# Substitutions in a minibinder against a bacterial zinc finger domain-containing protein

The target was a zinc finger domain-containing protein from bacteria.

Target sequence: PDPLVDDAAEGEERFVATVRRKPTAIGLLLMDQAVVSGIGNVYRAEILFRARQNPHTPGRDVPGETVRAMWRDWVGLLAIGVETGQMMTMDDLDSEAYRRAMAHRDDRHWVYHRAGLPCRVCGTTVLVEEAAGRKLYWCPRC

Starting minibinder: GRMEAMLRRLRRRFRGYPDLLELVRRMEALYREAERTGSLVAMTRFKMFAEELADEVEERRRRQ

The predicted pose of the binder on its target:
Amino acid sequence: PDPLVDDAAEGEERFVATVRRKPTAIGLLLMDQAVVSGIGNVYRAEILFRARQNPHTPGRDVPGETVRAMWRDWVGLLAIGVETGQMMTMDDLDSEAYRRAMAHRDDRHWVYHRAGLPCRVCGTTVLVEEAAGRKLYWCPRC
Amino acid sequence: GRMEAMLRRLRRRFRGYPDLLELVRRMEALYREAERTGSLVAMTRFKMFAEELADEVEERRRRQ
């Protein structure tokens, strides 16, 4: 389902049902176009981080409430992207930090392209790994 | 048009790189949707995937 072309309630329910019947890791499912259209590698990494969801958990083992929250978070993040023109995924920024993040990609994301740097929340080194041909950025603590 | 020609060139350039071709395919689909419907959302998503493609190309260049 695609949140921007599907009925919101119908698309959300299809996404939740599809994810929760699959044994495949949630980090792979979010990049699978048959599961969800339109999520790219930036938003995948950021949505998983914001949900505190381990990317290696099988979809069927992710609580339905968490899967639903990730969909709703994605819809909100995309709306911000349409409004601002930027894939802005950080929140709770004061005015100066927000302006900086809008101007500079390095300040815009929690984990994407931050491998080797300290997680902004807990300080643990952000990891990167190959996941089905794409780089997966994540904090192993969070 | 010129965008279709550019997308065809990208497909040829990334022959042998299935992950980059996937990004180009997503961009092409979004461009066609935006052209058909006038959707600002589709055009914005096209630009987002174009940025992701540029990131992937640059990262791979630095490693090689």
């Amino acid at each position: 389902p695609d949140p921007l072309v599907d009925d919101a309630a119908e698309g959300e329910e299809r996404f939740v049902a599809t994810v929760r019947r699959k044994p495949t890791a949630i980090g792979l499912l979010l990049m699978d176009q048959a599961v969800v259209s339109g999520i790219g590698n930036v938003y995948r990494a950021e949505i998983l981080f914001r949900a505190r969801q381990n990317p290696h958990t099988p979809g069927r083992d992710v609580p339905g409430e968490t899967v639903r929250a990730m969909w709703r978070d994605w819809v909100g993040l995309l709306a911000i992207g349409v409004e601002t023109g930027q894939m802005m995924t950080m929140d709770d920024l004061d005015s100066e930090a927000y302006r900086r993040a809008m101007a500079h990609r390095d300040d815009r994301h929690w984990v994407y392209h931050r491998a080797g740097l300290p997680c902004r929340v807990c300080g643990t080194t952000v990891l990167v790994e190959e996941a089905a041909g794409r780089k997966l950025y994540w904090c192993p603590r969070c | 048009g010129r965008m279709e020609a550019m997308l065809r060139r990208l497909r040829r350039r990334f022959r042998g790189y299935p992950d980059l071709l996937e990004l180009v395919r997503r961009m092409e689909a979004l461009y066609r949707e935006a052209e058909r419907t006038g959707s600002l959302v589709a055009m914005t998503r096209f630009k987002m995937f174009a940025e992701e493609l540029a990131d992937e190309v640059e990262e791979r260049r630095r490693r090689q």

All structures and effects on binding were computed from a model of the interface, and none was measured.

## 1. E52M

With E52M, the modelled interface deteriorated relative to the starting design, which remained the reference. Glu52, on the binder's third helix, had lain against target Gly40 and Asn41, hydrogen-bonding to the Asn41 backbone and forming a salt bridge with Arg134. Methionine lacks the carboxylate for these polar interactions, which may explain why the variant could not be placed reliably.

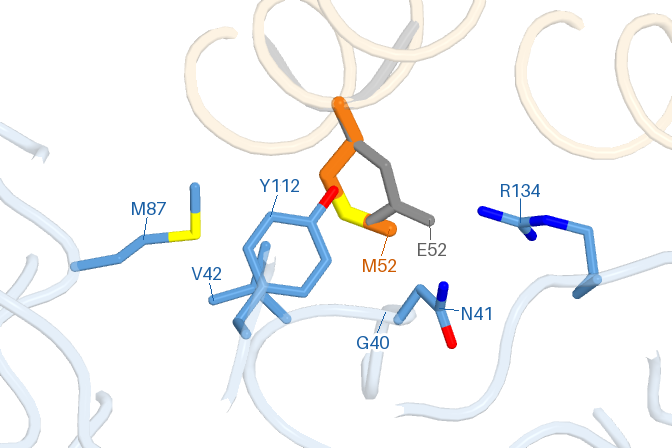
E52M laid onto the earlier pose near target Gly40, Asn41 and Arg134, with the old side chain gray, the new one orange and target residues blue. These views use one predicted model apiece and draw its polar contacts as dashes; some don't hold up in repeat predictions, and the text doesn't count them.

## 2. R60A

R60A made little difference to the calculation and was not retained. Arg60, late in the third helix, had only grazed target Gly133, and alanine made no stable contact. Binder Met48 also lost touch with target Gly81, at no evident cost.

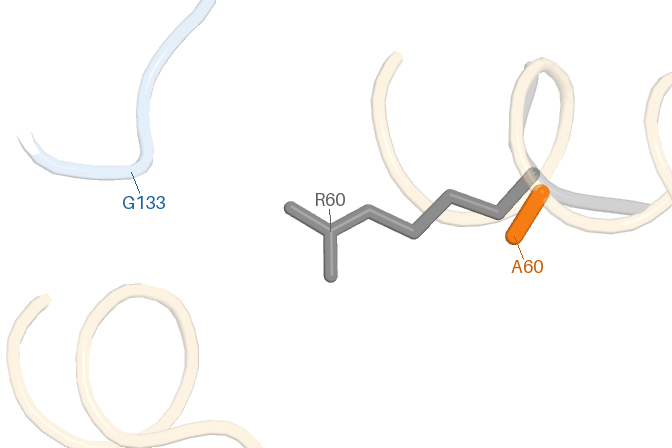
R60A beside target Gly133.

## 3. D19Y and R45A

Together, D19Y and R45A were disfavored by the calculation and were discarded. Asp19, in the second helix, had merely brushed target Gly133 and Arg134. Arg45, in the third, had paired with target Asp2, hydrogen-bonded to the Ser37 backbone and rested on Leu78. The variant had no dependable pose. Truncating the better-connected arginine was a plausible cause, but the substitutions were not tested separately.

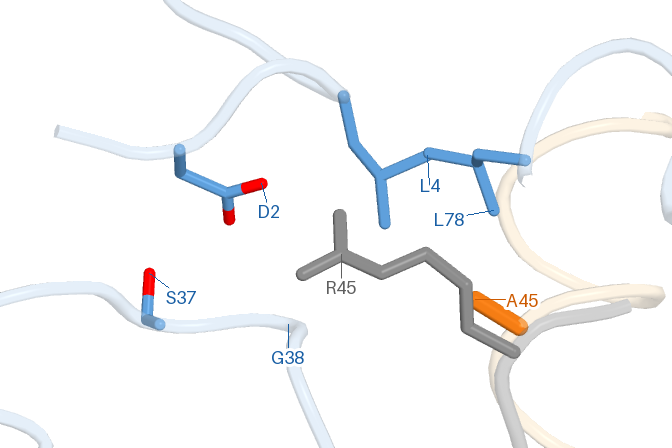
R45A near target Asp2, Ser37 and Leu78.

## 4. R63V

After R63V the modelled interface was essentially unchanged, and the reference stood. Arg63, near the binder's C-terminus, had placed a positive charge close to target Lys135, whereas valine made no persistent contact. Any repulsion at this peripheral site was apparently minor.

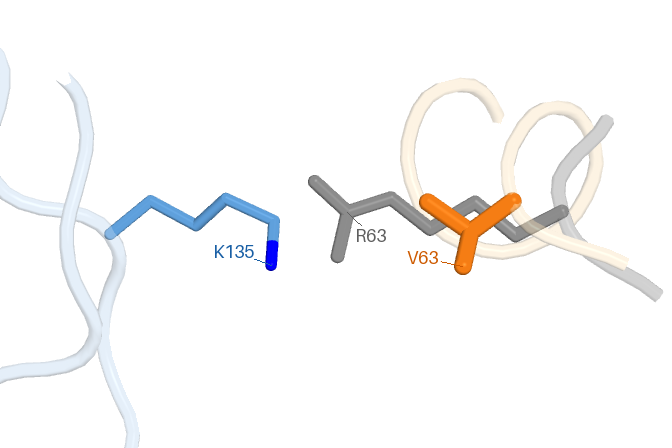
R63V beside target Lys135.

## 5. V41W

The calculation was indifferent to V41W, so valine stayed. Val41, early in the third helix, had touched target Leu4 and Val82; tryptophan kept both and also reached Leu78. This hydrophobic patch seemed to accommodate a large ring without rewarding it.

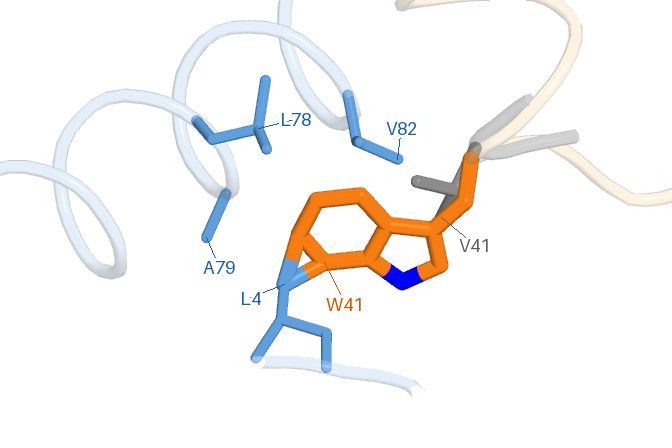
V41W among target Leu4, Leu78 and Val82.

## 6. R45L

R45L improved the modelled interface, and the variant became the reference. Leucine gave up the arginine's salt bridge to target Asp2 and hydrogen bond to Ser37, but stayed on Leu78 and added Gly38. Elsewhere, binder Glu59 gained a salt bridge with target Lys135, while binder Met48 left Leu78. A compact nonpolar side chain probably suited the surface around Leu78 better than a long, charged one.

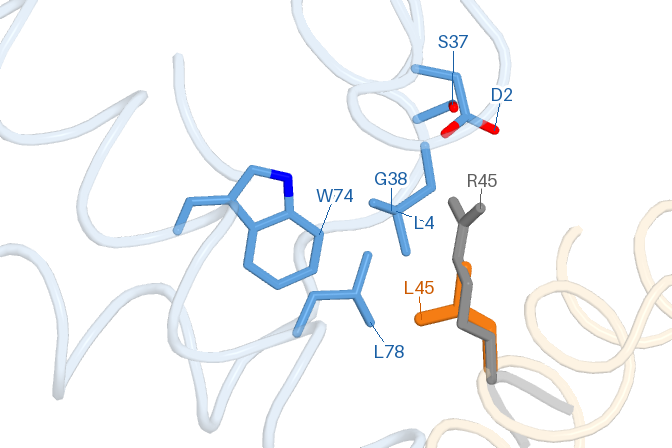
R45L near target Asp2, Ser37, Gly38 and Leu78.

## 7. T44V

When T44V was introduced, the modelled interface deteriorated, and threonine was kept. Thr44, in the third helix, had rested on target Val82, and valine reached Gly81 as well. Other contacts were rearranged: binder Leu23, Phe49 and Glu52 lost their packing against target Arg134, Ile39 and Gly40, respectively, while binder Val41, Met48 and Glu52 made new contacts. Nothing at position 44 itself accounted for the decline.

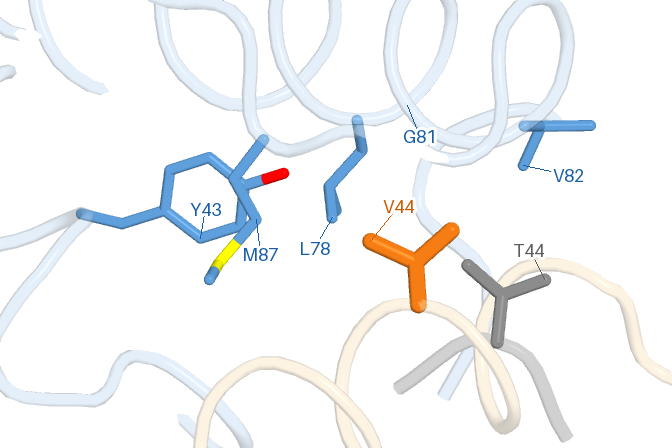
T44V beside target Gly81 and Val82.

## 8. E52W

E52W was strongly disfavored and was dropped. Tryptophan could reproduce neither the glutamate's salt bridge to target Arg134 nor its carboxylate's hydrogen bonding at Asn41, and no credible pose emerged. Taken with E52M, this suggested that the site needed the acidic group, with the ring's bulk perhaps adding to the penalty.

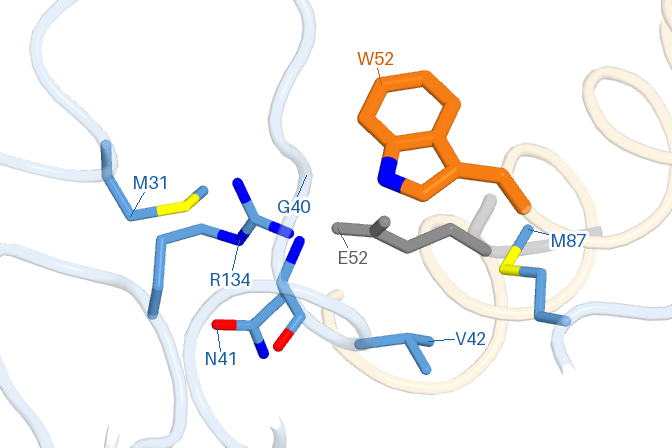
E52W near target Gly40, Asn41 and Arg134.

## 9. L45S

The modelled interface deteriorated sharply with L45S, so leucine was retained. Leu45 had covered target Gly38 and Leu78, whereas the serine variant could not be positioned with confidence. Serine was probably too short to span this surface, which both leucine and the aliphatic stem of arginine could reach.

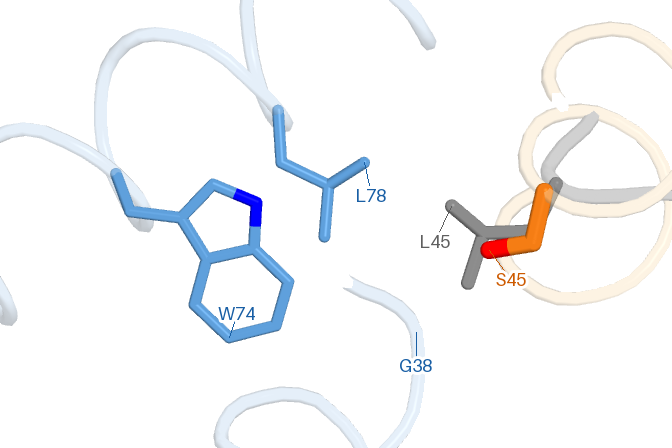
L45S near target Gly38, Trp74 and Leu78.

## 10. M48Q and E59D

The pair M48Q and E59D was favored by the calculation, and both entered the reference. Met48, in the middle of the third helix, had made nonpolar contacts with target Tyr43, Gly81 and Met87. Glutamine stayed against Tyr43 and Met87, added Gly40 and Val42, and hydrogen-bonded to the backbone of Gly38, Gly40 and Tyr43. Its amide can both donate and accept hydrogen bonds, which suits exposed main-chain groups.

Binder Asp59 preserved the glutamate's hydrogen bond to target His113 and salt bridge to Lys135. Nearby packing also shifted: binder Leu45 gained target Trp74, and binder Thr44 exchanged Val82 for Gly81. The new backbone bonds made Gln48 the likelier source of the gain, although neither substitution was isolated.

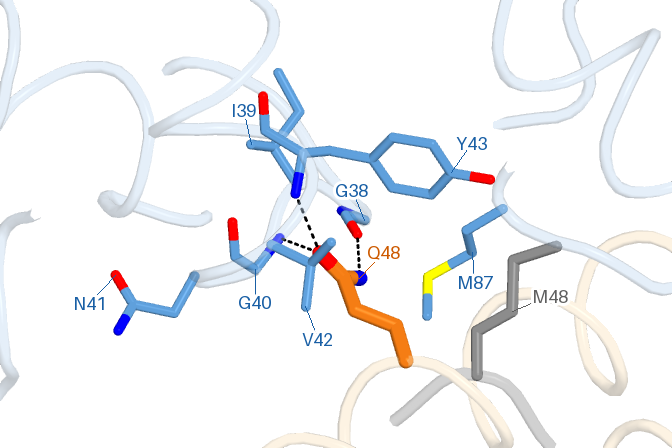
M48Q among target Gly38, Gly40, Val42, Tyr43 and Met87.

## 11. L40F and L45F

Combining L40F with L45F caused the modelled interface to deteriorate, and neither was kept. At the start of the third helix, Phe40 added target Leu4 to the leucine's contact with Val82. Phe45, however, left Trp74 and Leu78 and lay along Gln33, Gly38, Ile39 and Gly40. The whole pose moved, and binder Val41 also lost Leu78. The rings may have been too bulky for the earlier fit, though their individual effects remained unresolved.

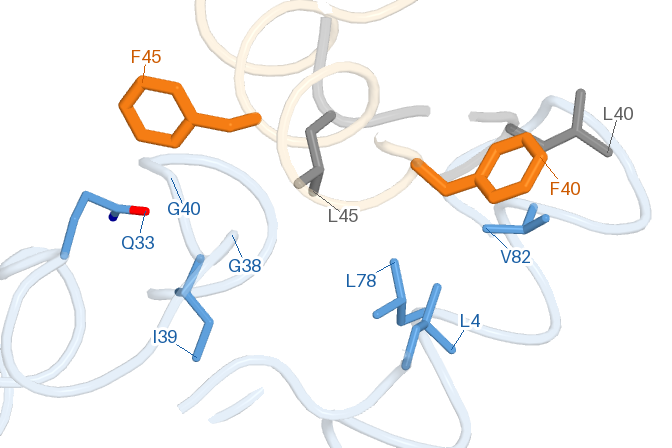
L45F and L40F near target Leu4, Gln33, Gly38, Leu78 and Val82.

## 12. E51Y

E51Y left the modelled interface about level and was not adopted. Glu51, in the third helix, had lain against target Met87 and Arg105 and formed a salt bridge with the latter. Tyrosine kept the packing without the charge pair. Either that bridge mattered little or the ring compensated for it.

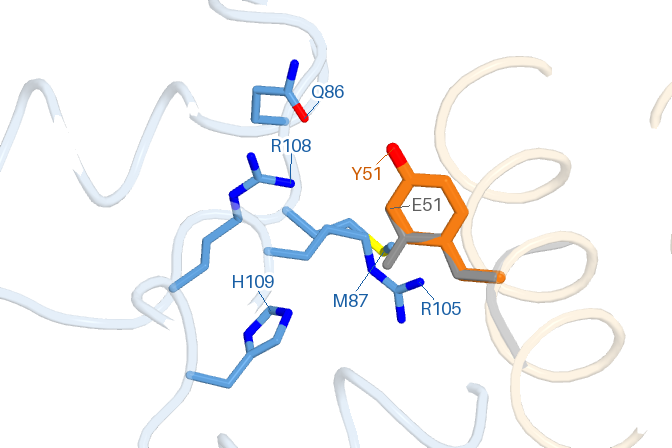
E51Y beside target Met87 and Arg105.

## 13. D55L

The calculation heavily disfavored D55L, and aspartate remained. One turn beyond Glu51, binder Asp55 had formed a salt bridge with target Arg105 and a hydrogen bond with Tyr112, while nestling against Tyr112 and His113. With leucine, the binder's placement became uncertain. Leucine has a similar branched shape but no polar group, so the carboxylate was probably what this site required.

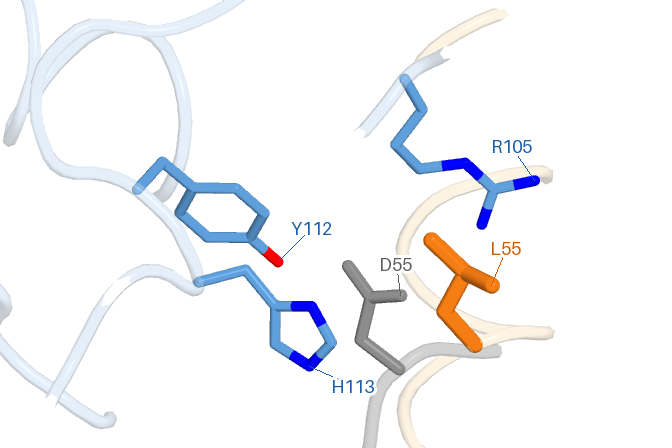
D55L among target Arg105, Tyr112 and His113.

## 14. T44V

Applied to a reference that now carried Gln48 and Asp59, T44V improved the modelled interface and was carried forward. Threonine had touched target Leu78 and Gly81; valine instead met Tyr43, Gly81 and Val82. Binder Lys47 also gained hydrogen bonds to the target's Gly85 backbone and to Gln86.

Exchanging a hydroxyl for a methyl group suits a nonpolar surface, but that alone could not explain the result, since the same substitution was disfavored in trial 7. Its value evidently depended on context, perhaps on how Gln48 seated the helix.

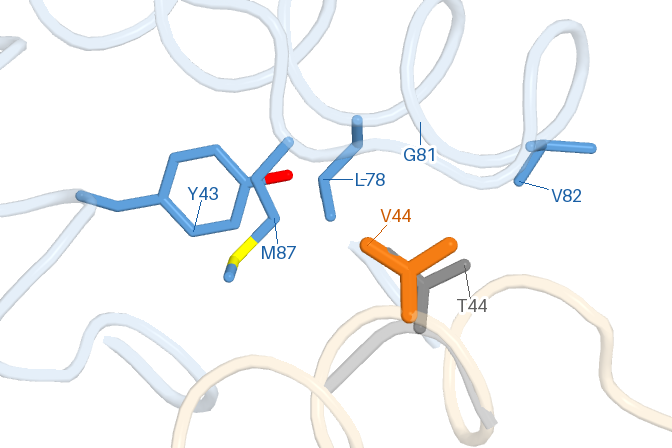
T44V among target Tyr43, Leu78, Gly81 and Val82.

## 15. L30Y and Y31H

L30Y and Y31H were jointly favored, giving a new reference. Neither of these second-helix positions had been in stable contact with the target. Tyr30 now hydrogen-bonded to the backbone of target Gly38, a bond that leucine's side chain cannot make, while His31 remained unengaged. This pointed to Tyr30, although an indirect contribution from His31 could not be excluded.

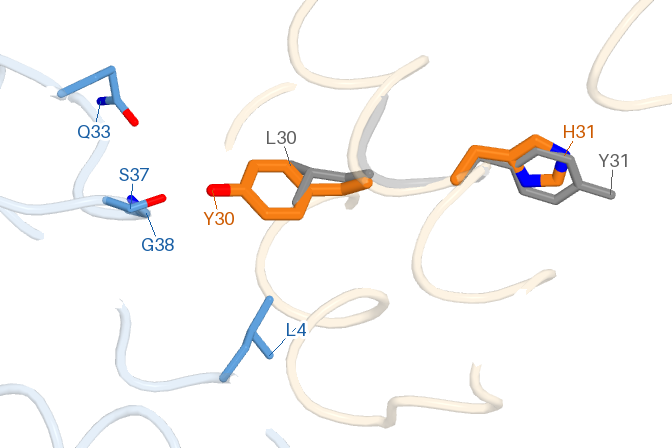
L30Y and Y31H with target Gln33, Ser37 and Gly38.

## 16. R26M

No appreciable change in the modelled interface followed R26M, and arginine was kept. Arg26, in the second helix, had both touched and hydrogen-bonded to target Gln33. Methionine preserved only the packing, suggesting that the hydrogen bond contributed little.

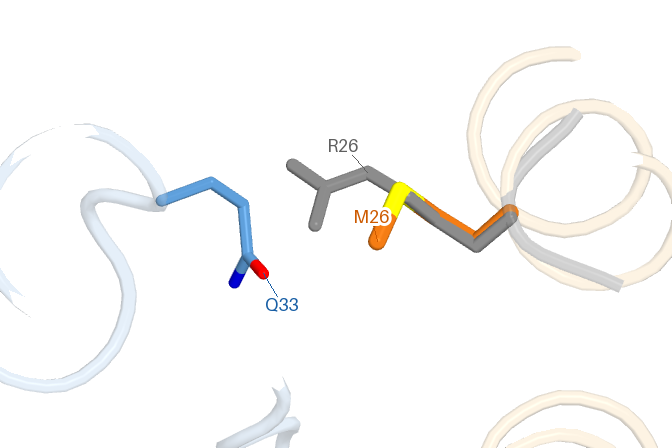
R26M beside target Gln33.

## 17. R26M and A29R

R26M combined with A29R was neither favored nor disfavored, so the reference was unchanged. Met26 again lay against target Gln33 without a hydrogen bond. One turn along, Arg29 hydrogen-bonded to target Ser37, where alanine had made no lasting contact, and binder Tyr30 settled against Gly38. As R26M alone had been neutral, these additions appeared to bring little, possibly because exposed polar groups are already well satisfied by water.

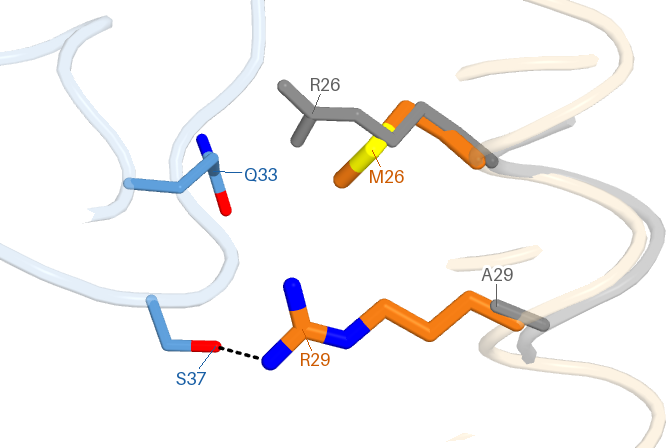
R26M and A29R near target Gln33 and Ser37.

## The final design and what the predictions favored

The best design overall came from trial 15 and carried L30Y, Y31H, T44V, R45L, M48Q and E59D. Its interface was confidently modelled and far more strongly favored than that of the starting design.

Final minibinder: GRMEAMLRRLRRRFRGYPDLLELVRRMEAYHREAERTGSLVAMVLFKQFAEELADEVEDRRRRQ

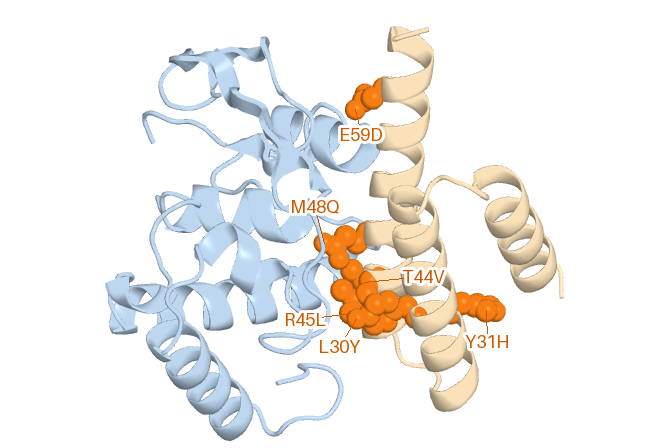
The final complex, with the target pale blue, the binder pale orange and side chains that differ from the start as orange spheres.

The binder's third helix carried most of the predicted interface. At its beginning, the predictions favored aliphatic side chains against target Trp74, Leu78 and Val82: leucine at position 45 and, once Gln48 and Asp59 were present, valine at 44. In the middle, the favored designs offered hydrogen bonds to the target backbone at Gly38, Gly40 and Tyr43, through Gln48 and the second helix's Tyr30, although each arrived with another substitution. Further along, the predictions favored keeping acidic residues: binder Glu52 at target Asn41 and Arg134, and binder Asp55 at target Arg105 and Tyr112. Binder Glu56 and Asp59 extended this charge complementarity to target Lys135.

Binder positions 26, 29, 41, 51, 60 and 63 tolerated the substitutions tried without a predicted gain. The changes to avoid, according to the calculation, were hydrophobic replacements for Glu52 or Asp55, a very small side chain at position 45, and phenylalanines at 40 and 45 together.